# Side-chain swaps in a nanobody against a rhodanese domain-containing protein

Target, a rhodanese domain-containing protein from ray-finned fish (Actinopteri): MAISDKDISYSDLKALLTKSNKGLLVVDVRTKEEVDRGHIPGSIHIPVDTVESALALDPAEFQAKYGVPKPPLDTPELVFHCQMGRRGGVATDKARGLGFQKAVNYAGGYQEWSEKEG

Starting nanobody: QVQLVESGGGLVQAGGSLRLSCTASGRTSSIAFMAWFRQAPGKERDRVSAITWSLGYTWYHDSVKGRFTISRDNAKNTVYLQMNSLKPEDTAVYYCAAKRGYGRLDEEYFDYWGQGTQVTVSS

The binder's CDR3 loop reaches the target's strand at Ile44 and His45 and its helical residues Lys32, Lys65 and Tyr66. CDR1, CDR2 and framework Arg47 cover target Ala64 and the Gly67–Pro69 loop. Numbering is sequential along each chain rather than by an antibody scheme.

All structures and effects on binding are computed, not measured. Each round swaps binder residues in the reference, the best design so far.

## Round 1: threonine in place of Tyr57, methionine in place of Trp59, glutamate in place of Arg104

In CDR2, Tyr57 rests on target Val68 and Pro69, and Trp59 on Ala64. CDR3's Arg104 lies against target Tyr66 and the like-charged Lys65. The variant ranks far lower, with no reliable pose. Losing aromatic cover may be responsible, but the swaps cannot be separated.

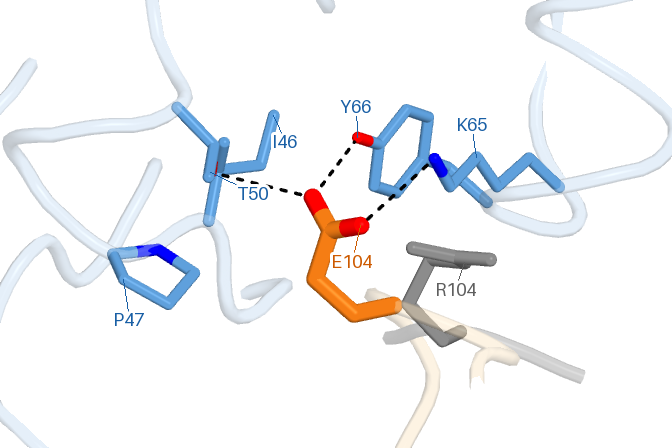
Glutamate in place of Arg104 near target Lys65 and Tyr66, with the old side chain gray, the new one orange and target residues blue. The close-ups each come from a single predicted structure, whose polar contacts are dashed; the text counts only contacts that most of the models share.

## Round 2: isoleucine in place of Gly101

Gly101, in CDR3, has no steady partner on the target. The swap is predicted to strengthen binding greatly and enters the reference. Isoleucine meets target Val35, probably burying nonpolar surface that glycine leaves bare.

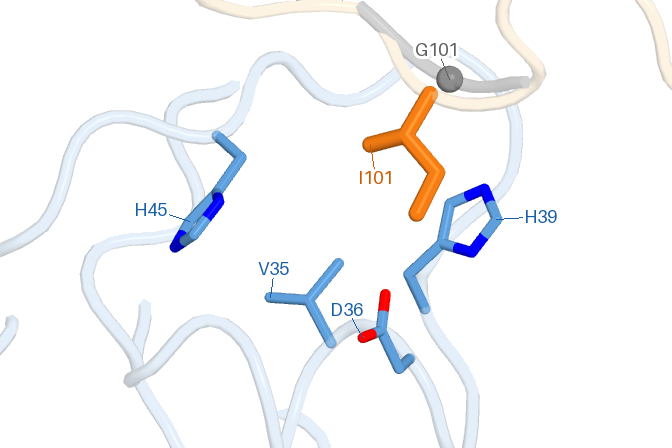
Isoleucine in place of Gly101, with target Val35, Asp36, His39 and His45.

## Round 3: tryptophan in place of Tyr102, tyrosine in place of Leu105

Both CDR3 residues form backbone hydrogen bonds to the target. Tyr102 pairs with His45 and covers Gly42–Ile44, while Leu105 pairs with Lys65 and covers Lys65–Gly67. The combination is computed to be highly unfavorable, and its placement is uncertain. Larger rings may crowd these close backbone approaches.

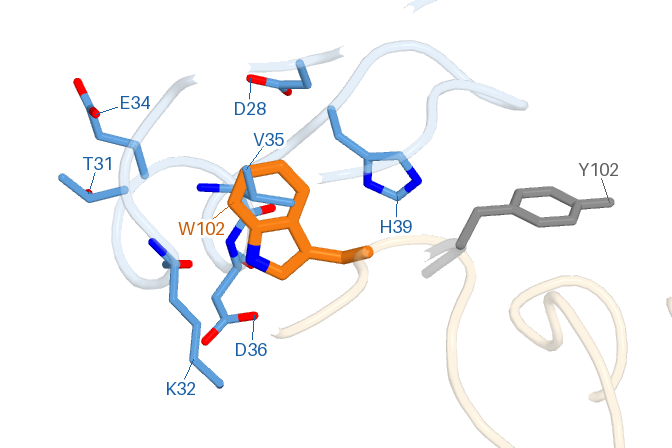
Tryptophan in place of Tyr102, laid onto the reference pose, with target Lys32, Val35 and His39.

## Round 4: tryptophan in place of Tyr57, aspartate in place of Tyr102

Tyr57 now hydrogen-bonds to the backbone of target Lys22 and touches Lys22, Val68 and Pro69. Tyr102 covers target Gly42–Ile44. Predicted binding weakens sharply, and no dependable pose emerges. A charge beside Ile44 could be costly, as could the wider ring at 57.

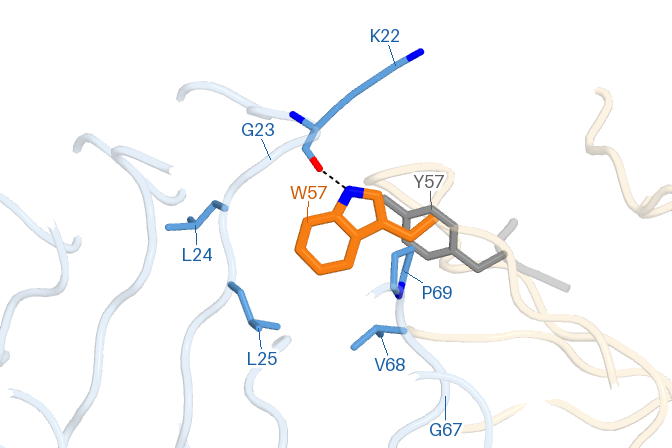
Tryptophan in place of Tyr57, with target Lys22, Val68 and Pro69.

## Round 5: leucine in place of Arg104, tryptophan in place of Leu105

Both old residues lie on target Lys65 and Tyr66. This pair ranks far below the reference. Leu104 keeps those contacts, but Trp105 gives up its packing and the Lys65 backbone pairing for a hydrogen bond to target Ala64. Binder Tyr57 also leaves Val68. The bulky indole may shift the binder, at a cost that new contacts with target His39 and His45 do not repay.

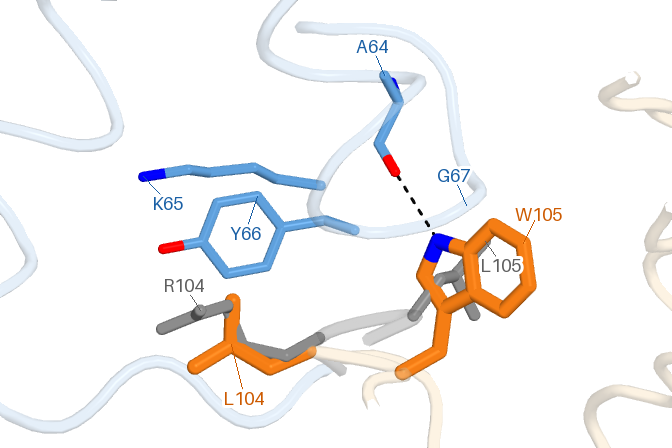
Leucine in place of Arg104 and tryptophan in place of Leu105, with target Ala64–Gly67.

## Round 6: valine in place of Ile101, leucine in place of Tyr102

Ile101 touches target Val35, and Tyr102 spans Gly42–Ile44. Together the swaps are computed to be favorable, and both are carried forward. Val101 reaches target His39 as well as Val35. Leu102 keeps Ser43, Ile44 and the His45 backbone bond, and binder Leu55 gains target Lys22. Smaller nonpolar side chains may seat the loop better, though neither can be credited alone.

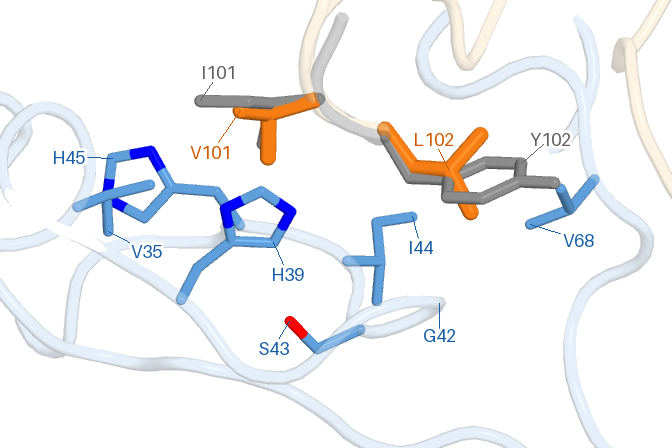
Valine in place of Ile101 and leucine in place of Tyr102, with target Val35, His39 and Gly42–His45.

## Round 7: glutamate in place of Arg104

Arg104 lies along target Lys65 and Tyr66, its positive charge near the lysine's. The ranking is essentially unchanged, so the reference stands. Glutamate keeps the packing and forms a salt bridge with Lys65, while binder Leu55 loses a backbone hydrogen bond to target Lys22. The changes may cancel, or water may screen the new charge pair.

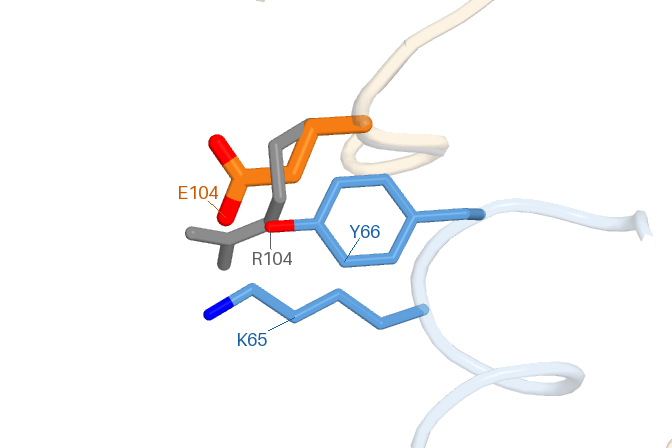
Glutamate in place of Arg104, with target Lys65 and Tyr66.

## Round 8: glycine in place of Tyr57, isoleucine in place of Arg104

Tyr57 links target Lys22 with Val68 and Pro69, and Arg104 borders Lys65 and Tyr66. A large loss of binding is predicted. Ile104 preserves its contacts, but Gly57 holds nothing steadily and binder Leu55 detaches from Lys22. Although binder Tyr109 picks up target Lys32, the loosened CDR2 is the likelier influence.

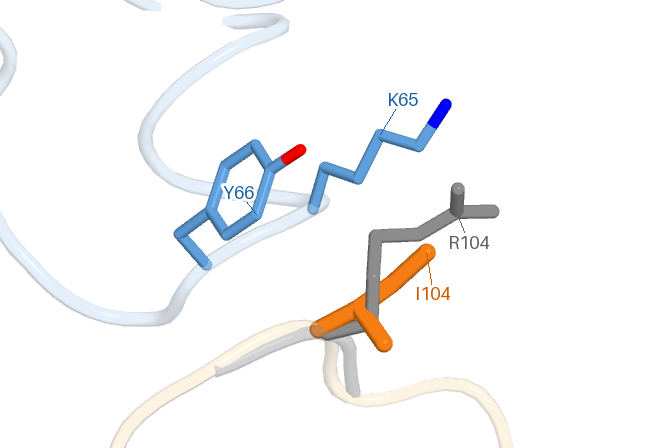
Isoleucine in place of Arg104, with target Lys65 and Tyr66.

## Round 9: tryptophan in place of Leu102, glutamine in place of Leu105

Leu102 sits on target Ser43 and Ile44, and Leu105 on Lys65 and Tyr66. The variant ranks much lower. Both backbone pairings survive, Trp102 adds target Val68 and Gln105 adds Gly67. Apart from binder Leu55 losing its bond to Lys22, the contacts do little to explain the drop.

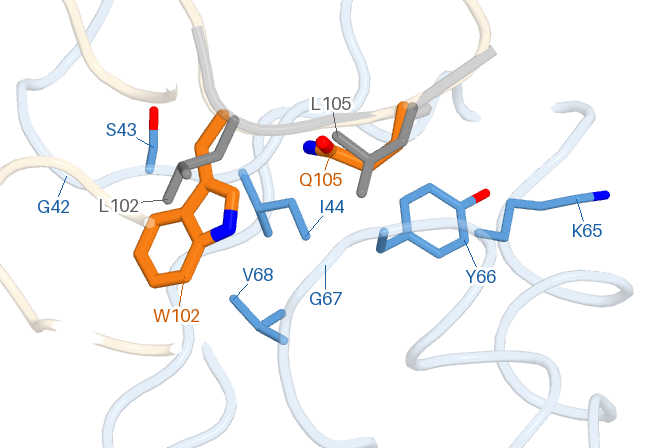
Tryptophan in place of Leu102 and glutamine in place of Leu105, with target Gly42–Ile44 and Lys65–Val68.

## Round 10: glutamate in place of Arg100, isoleucine in place of Leu102

Arg100, in CDR3, forms a salt bridge with target Asp36, and Leu102 contacts Ser43 and Ile44. The result is computed to be strongly unfavorable. Glu100 only grazes target His39, Ile102 trades Ser43 for Gly42, and binder Leu55 and Thr58 lose backbone bonds to Lys22 and Gln63. Repulsion from Asp36 or isoleucine's branching near the backbone could each contribute.

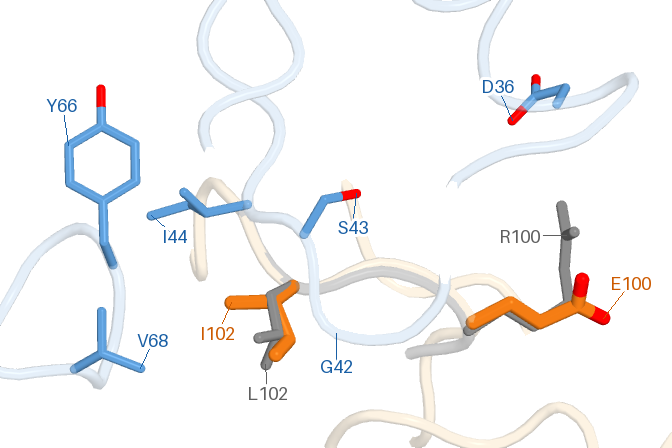
Glutamate in place of Arg100 and isoleucine in place of Leu102, with target Asp36 and Gly42–Ile44.

## Round 11: arginine in place of Lys99

Lys99, early in CDR3, makes no lasting target contact. Predicted binding stays about level, and the swap is not kept. Arginine merely brushes target His45, suggesting a peripheral position.

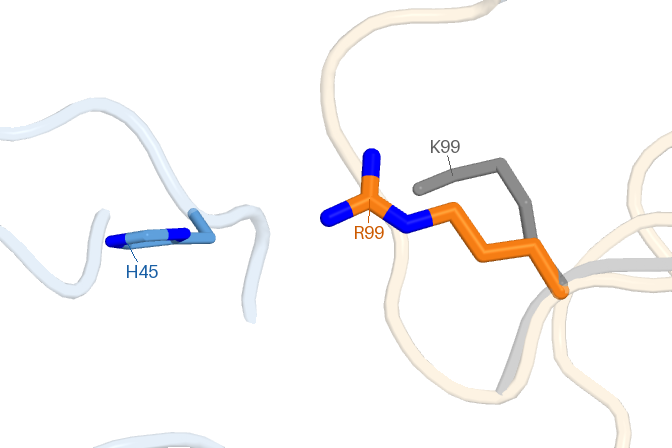
Arginine in place of Lys99, with target His45.

## Round 12: aspartate in place of Tyr57

Tyr57 bonds to the backbone of target Lys22 and packs against Lys22, Val68 and Pro69. The swap is predicted to weaken binding. Aspartate gains a salt bridge with Lys22 and keeps Pro69, but loses Val68 and the backbone bond. A charge pair seems a poor substitute for the ring's broad contact.

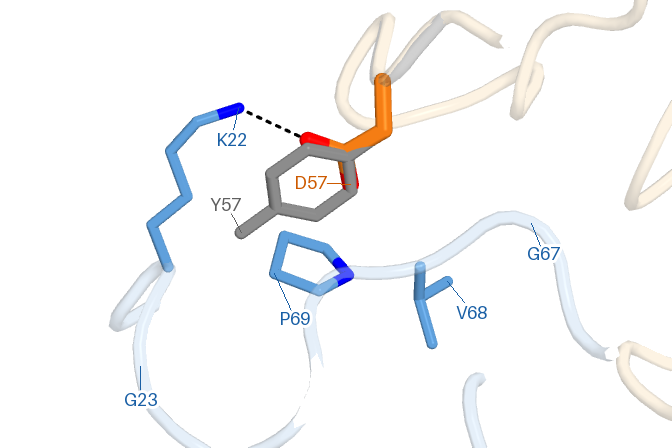
Aspartate in place of Tyr57, with target Lys22, Val68 and Pro69.

## Round 13: glutamine in place of Phe33, leucine in place of Arg100, glutamate in place of Arg104

CDR1's Phe33 rests on target Gly67, Arg100 pairs with Asp36, and Arg104 flanks Lys65 and Tyr66. This design ranks higher and becomes the reference. Gln33 hydrogen-bonds to the backbone of target Tyr66, Leu100 skims His39, and Glu104 keeps its packing without a salt bridge. CDR2 loses some contact with Lys22. Glu104 alone made little difference earlier, which points tentatively to the other swaps or the combination.

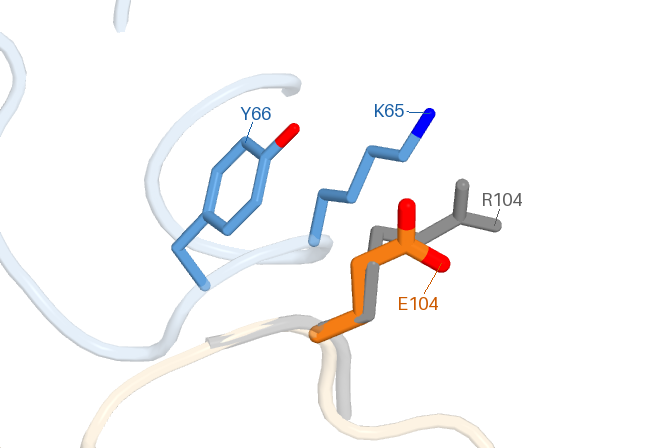
Glutamate in place of Arg104, with target Lys65 and Tyr66.

## Round 14: glycine in place of Leu102

Leu102 covers target Ser43 and Ile44 and pairs with the His45 backbone. The swap is computed to be unfavorable. Glycine retains the backbone bond but none of the packing, so the side chain probably contributes in its own right.

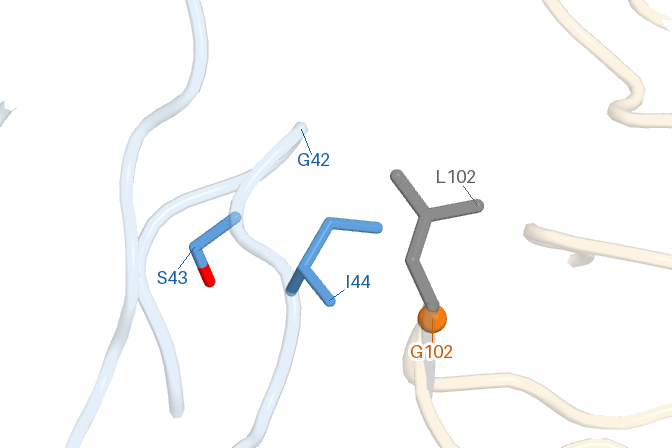
Glycine in place of Leu102, with target Gly42, Ser43 and Ile44.

## Round 15: phenylalanine in place of Leu55, glutamate in place of Leu105

Leu55, in CDR2, touches target Lys22. Leu105 leans on target Tyr66 and pairs with the Lys65 backbone. Binding is predicted to weaken greatly. Phe55 keeps Lys22, whereas Glu105 still bonds to Lys65 but leaves Tyr66. Binder Gln33 loses its hydrogen bond and Leu102 loses Ser43, while binder Glu107 gains a salt bridge with Lys65. A charge at 105 may unsettle the surrounding interface, though the swap is not isolated.

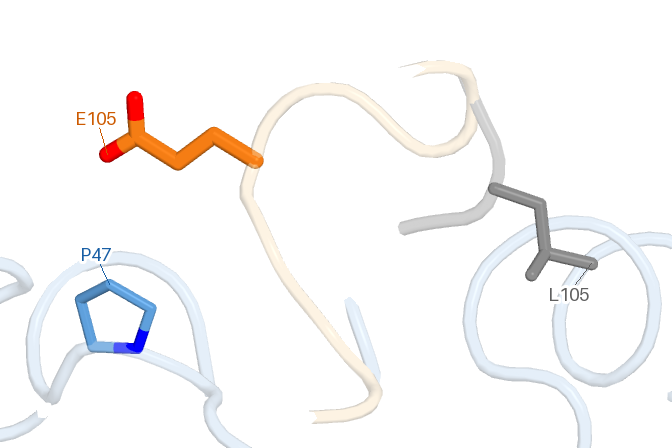
Glutamate in place of Leu105, with the old binder laid onto the new pose and target Pro47 drawn.

## Round 16: phenylalanine in place of Tyr57, isoleucine in place of Val101

Tyr57 covers target Val68 and Pro69 and bonds to the Lys22 backbone, while Val101 touches Val35 and His39. The variant ranks about even with the reference, which is retained. Phe57 loses the hydrogen bond but packs against Lys22, Val68 and Pro69, and Ile101 adds target His45. The ring at 57 appears to matter more than its hydroxyl.

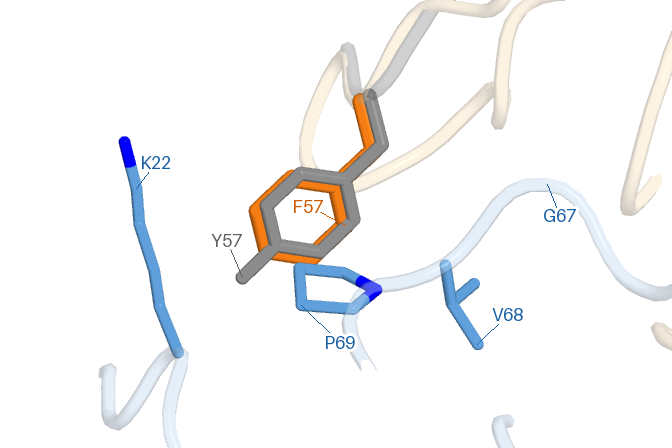
Phenylalanine in place of Tyr57, with target Lys22, Val68 and Pro69.

## The resulting design

The best design is that of round 13, carrying Gln33, Leu100, Val101, Leu102 and Glu104. It ranks far above the start, with a confidently predicted interface.

Its sequence: QVQLVESGGGLVQAGGSLRLSCTASGRTSSIAQMAWFRQAPGKERDRVSAITWSLGYTWYHDSVKGRFTISRDNAKNTVYLQMNSLKPEDTAVYYCAAKLVLGELDEEYFDYWGQGTQVTVSS

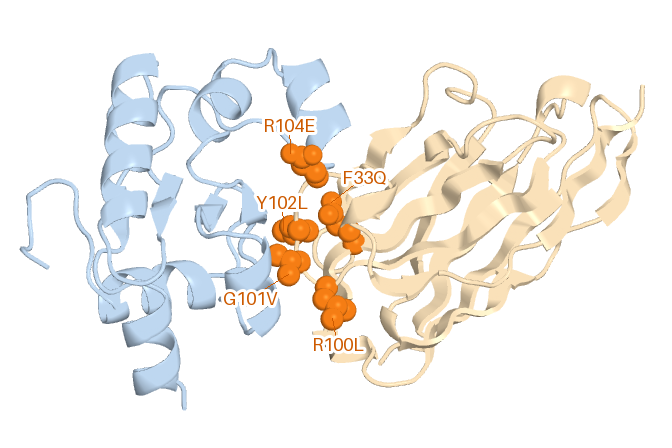
The final complex, with the target pale blue, the binder pale orange and side chains that differ from the start as orange spheres.

## What the target wants from a binder

The predictions favor a CDR3 that pairs backbones with target His45 and Lys65, supported by compact nonpolar side chains. These are valine or isoleucine at binder position 101 against Val35, leucine at 102 against Ile44, and leucine at 105 against Tyr66. They also favor tyrosine, or perhaps phenylalanine, at 57 over target Val68 and Pro69. Binder Gln33, Arg47, Thr58 and Trp59 complete the modelled interface along target Gln63–Tyr66, though their separate contributions are untested.

The predictions argue against glycine at 101 or 102 and small side chains at 57. Every variant with tryptophan at 102 or a replacement for Leu105 ranks far lower, although each carries another swap. Salt bridges offer little evident benefit: those gained with target Lys22 or Lys65 bring no predicted improvement, and the best design does without the one to Asp36.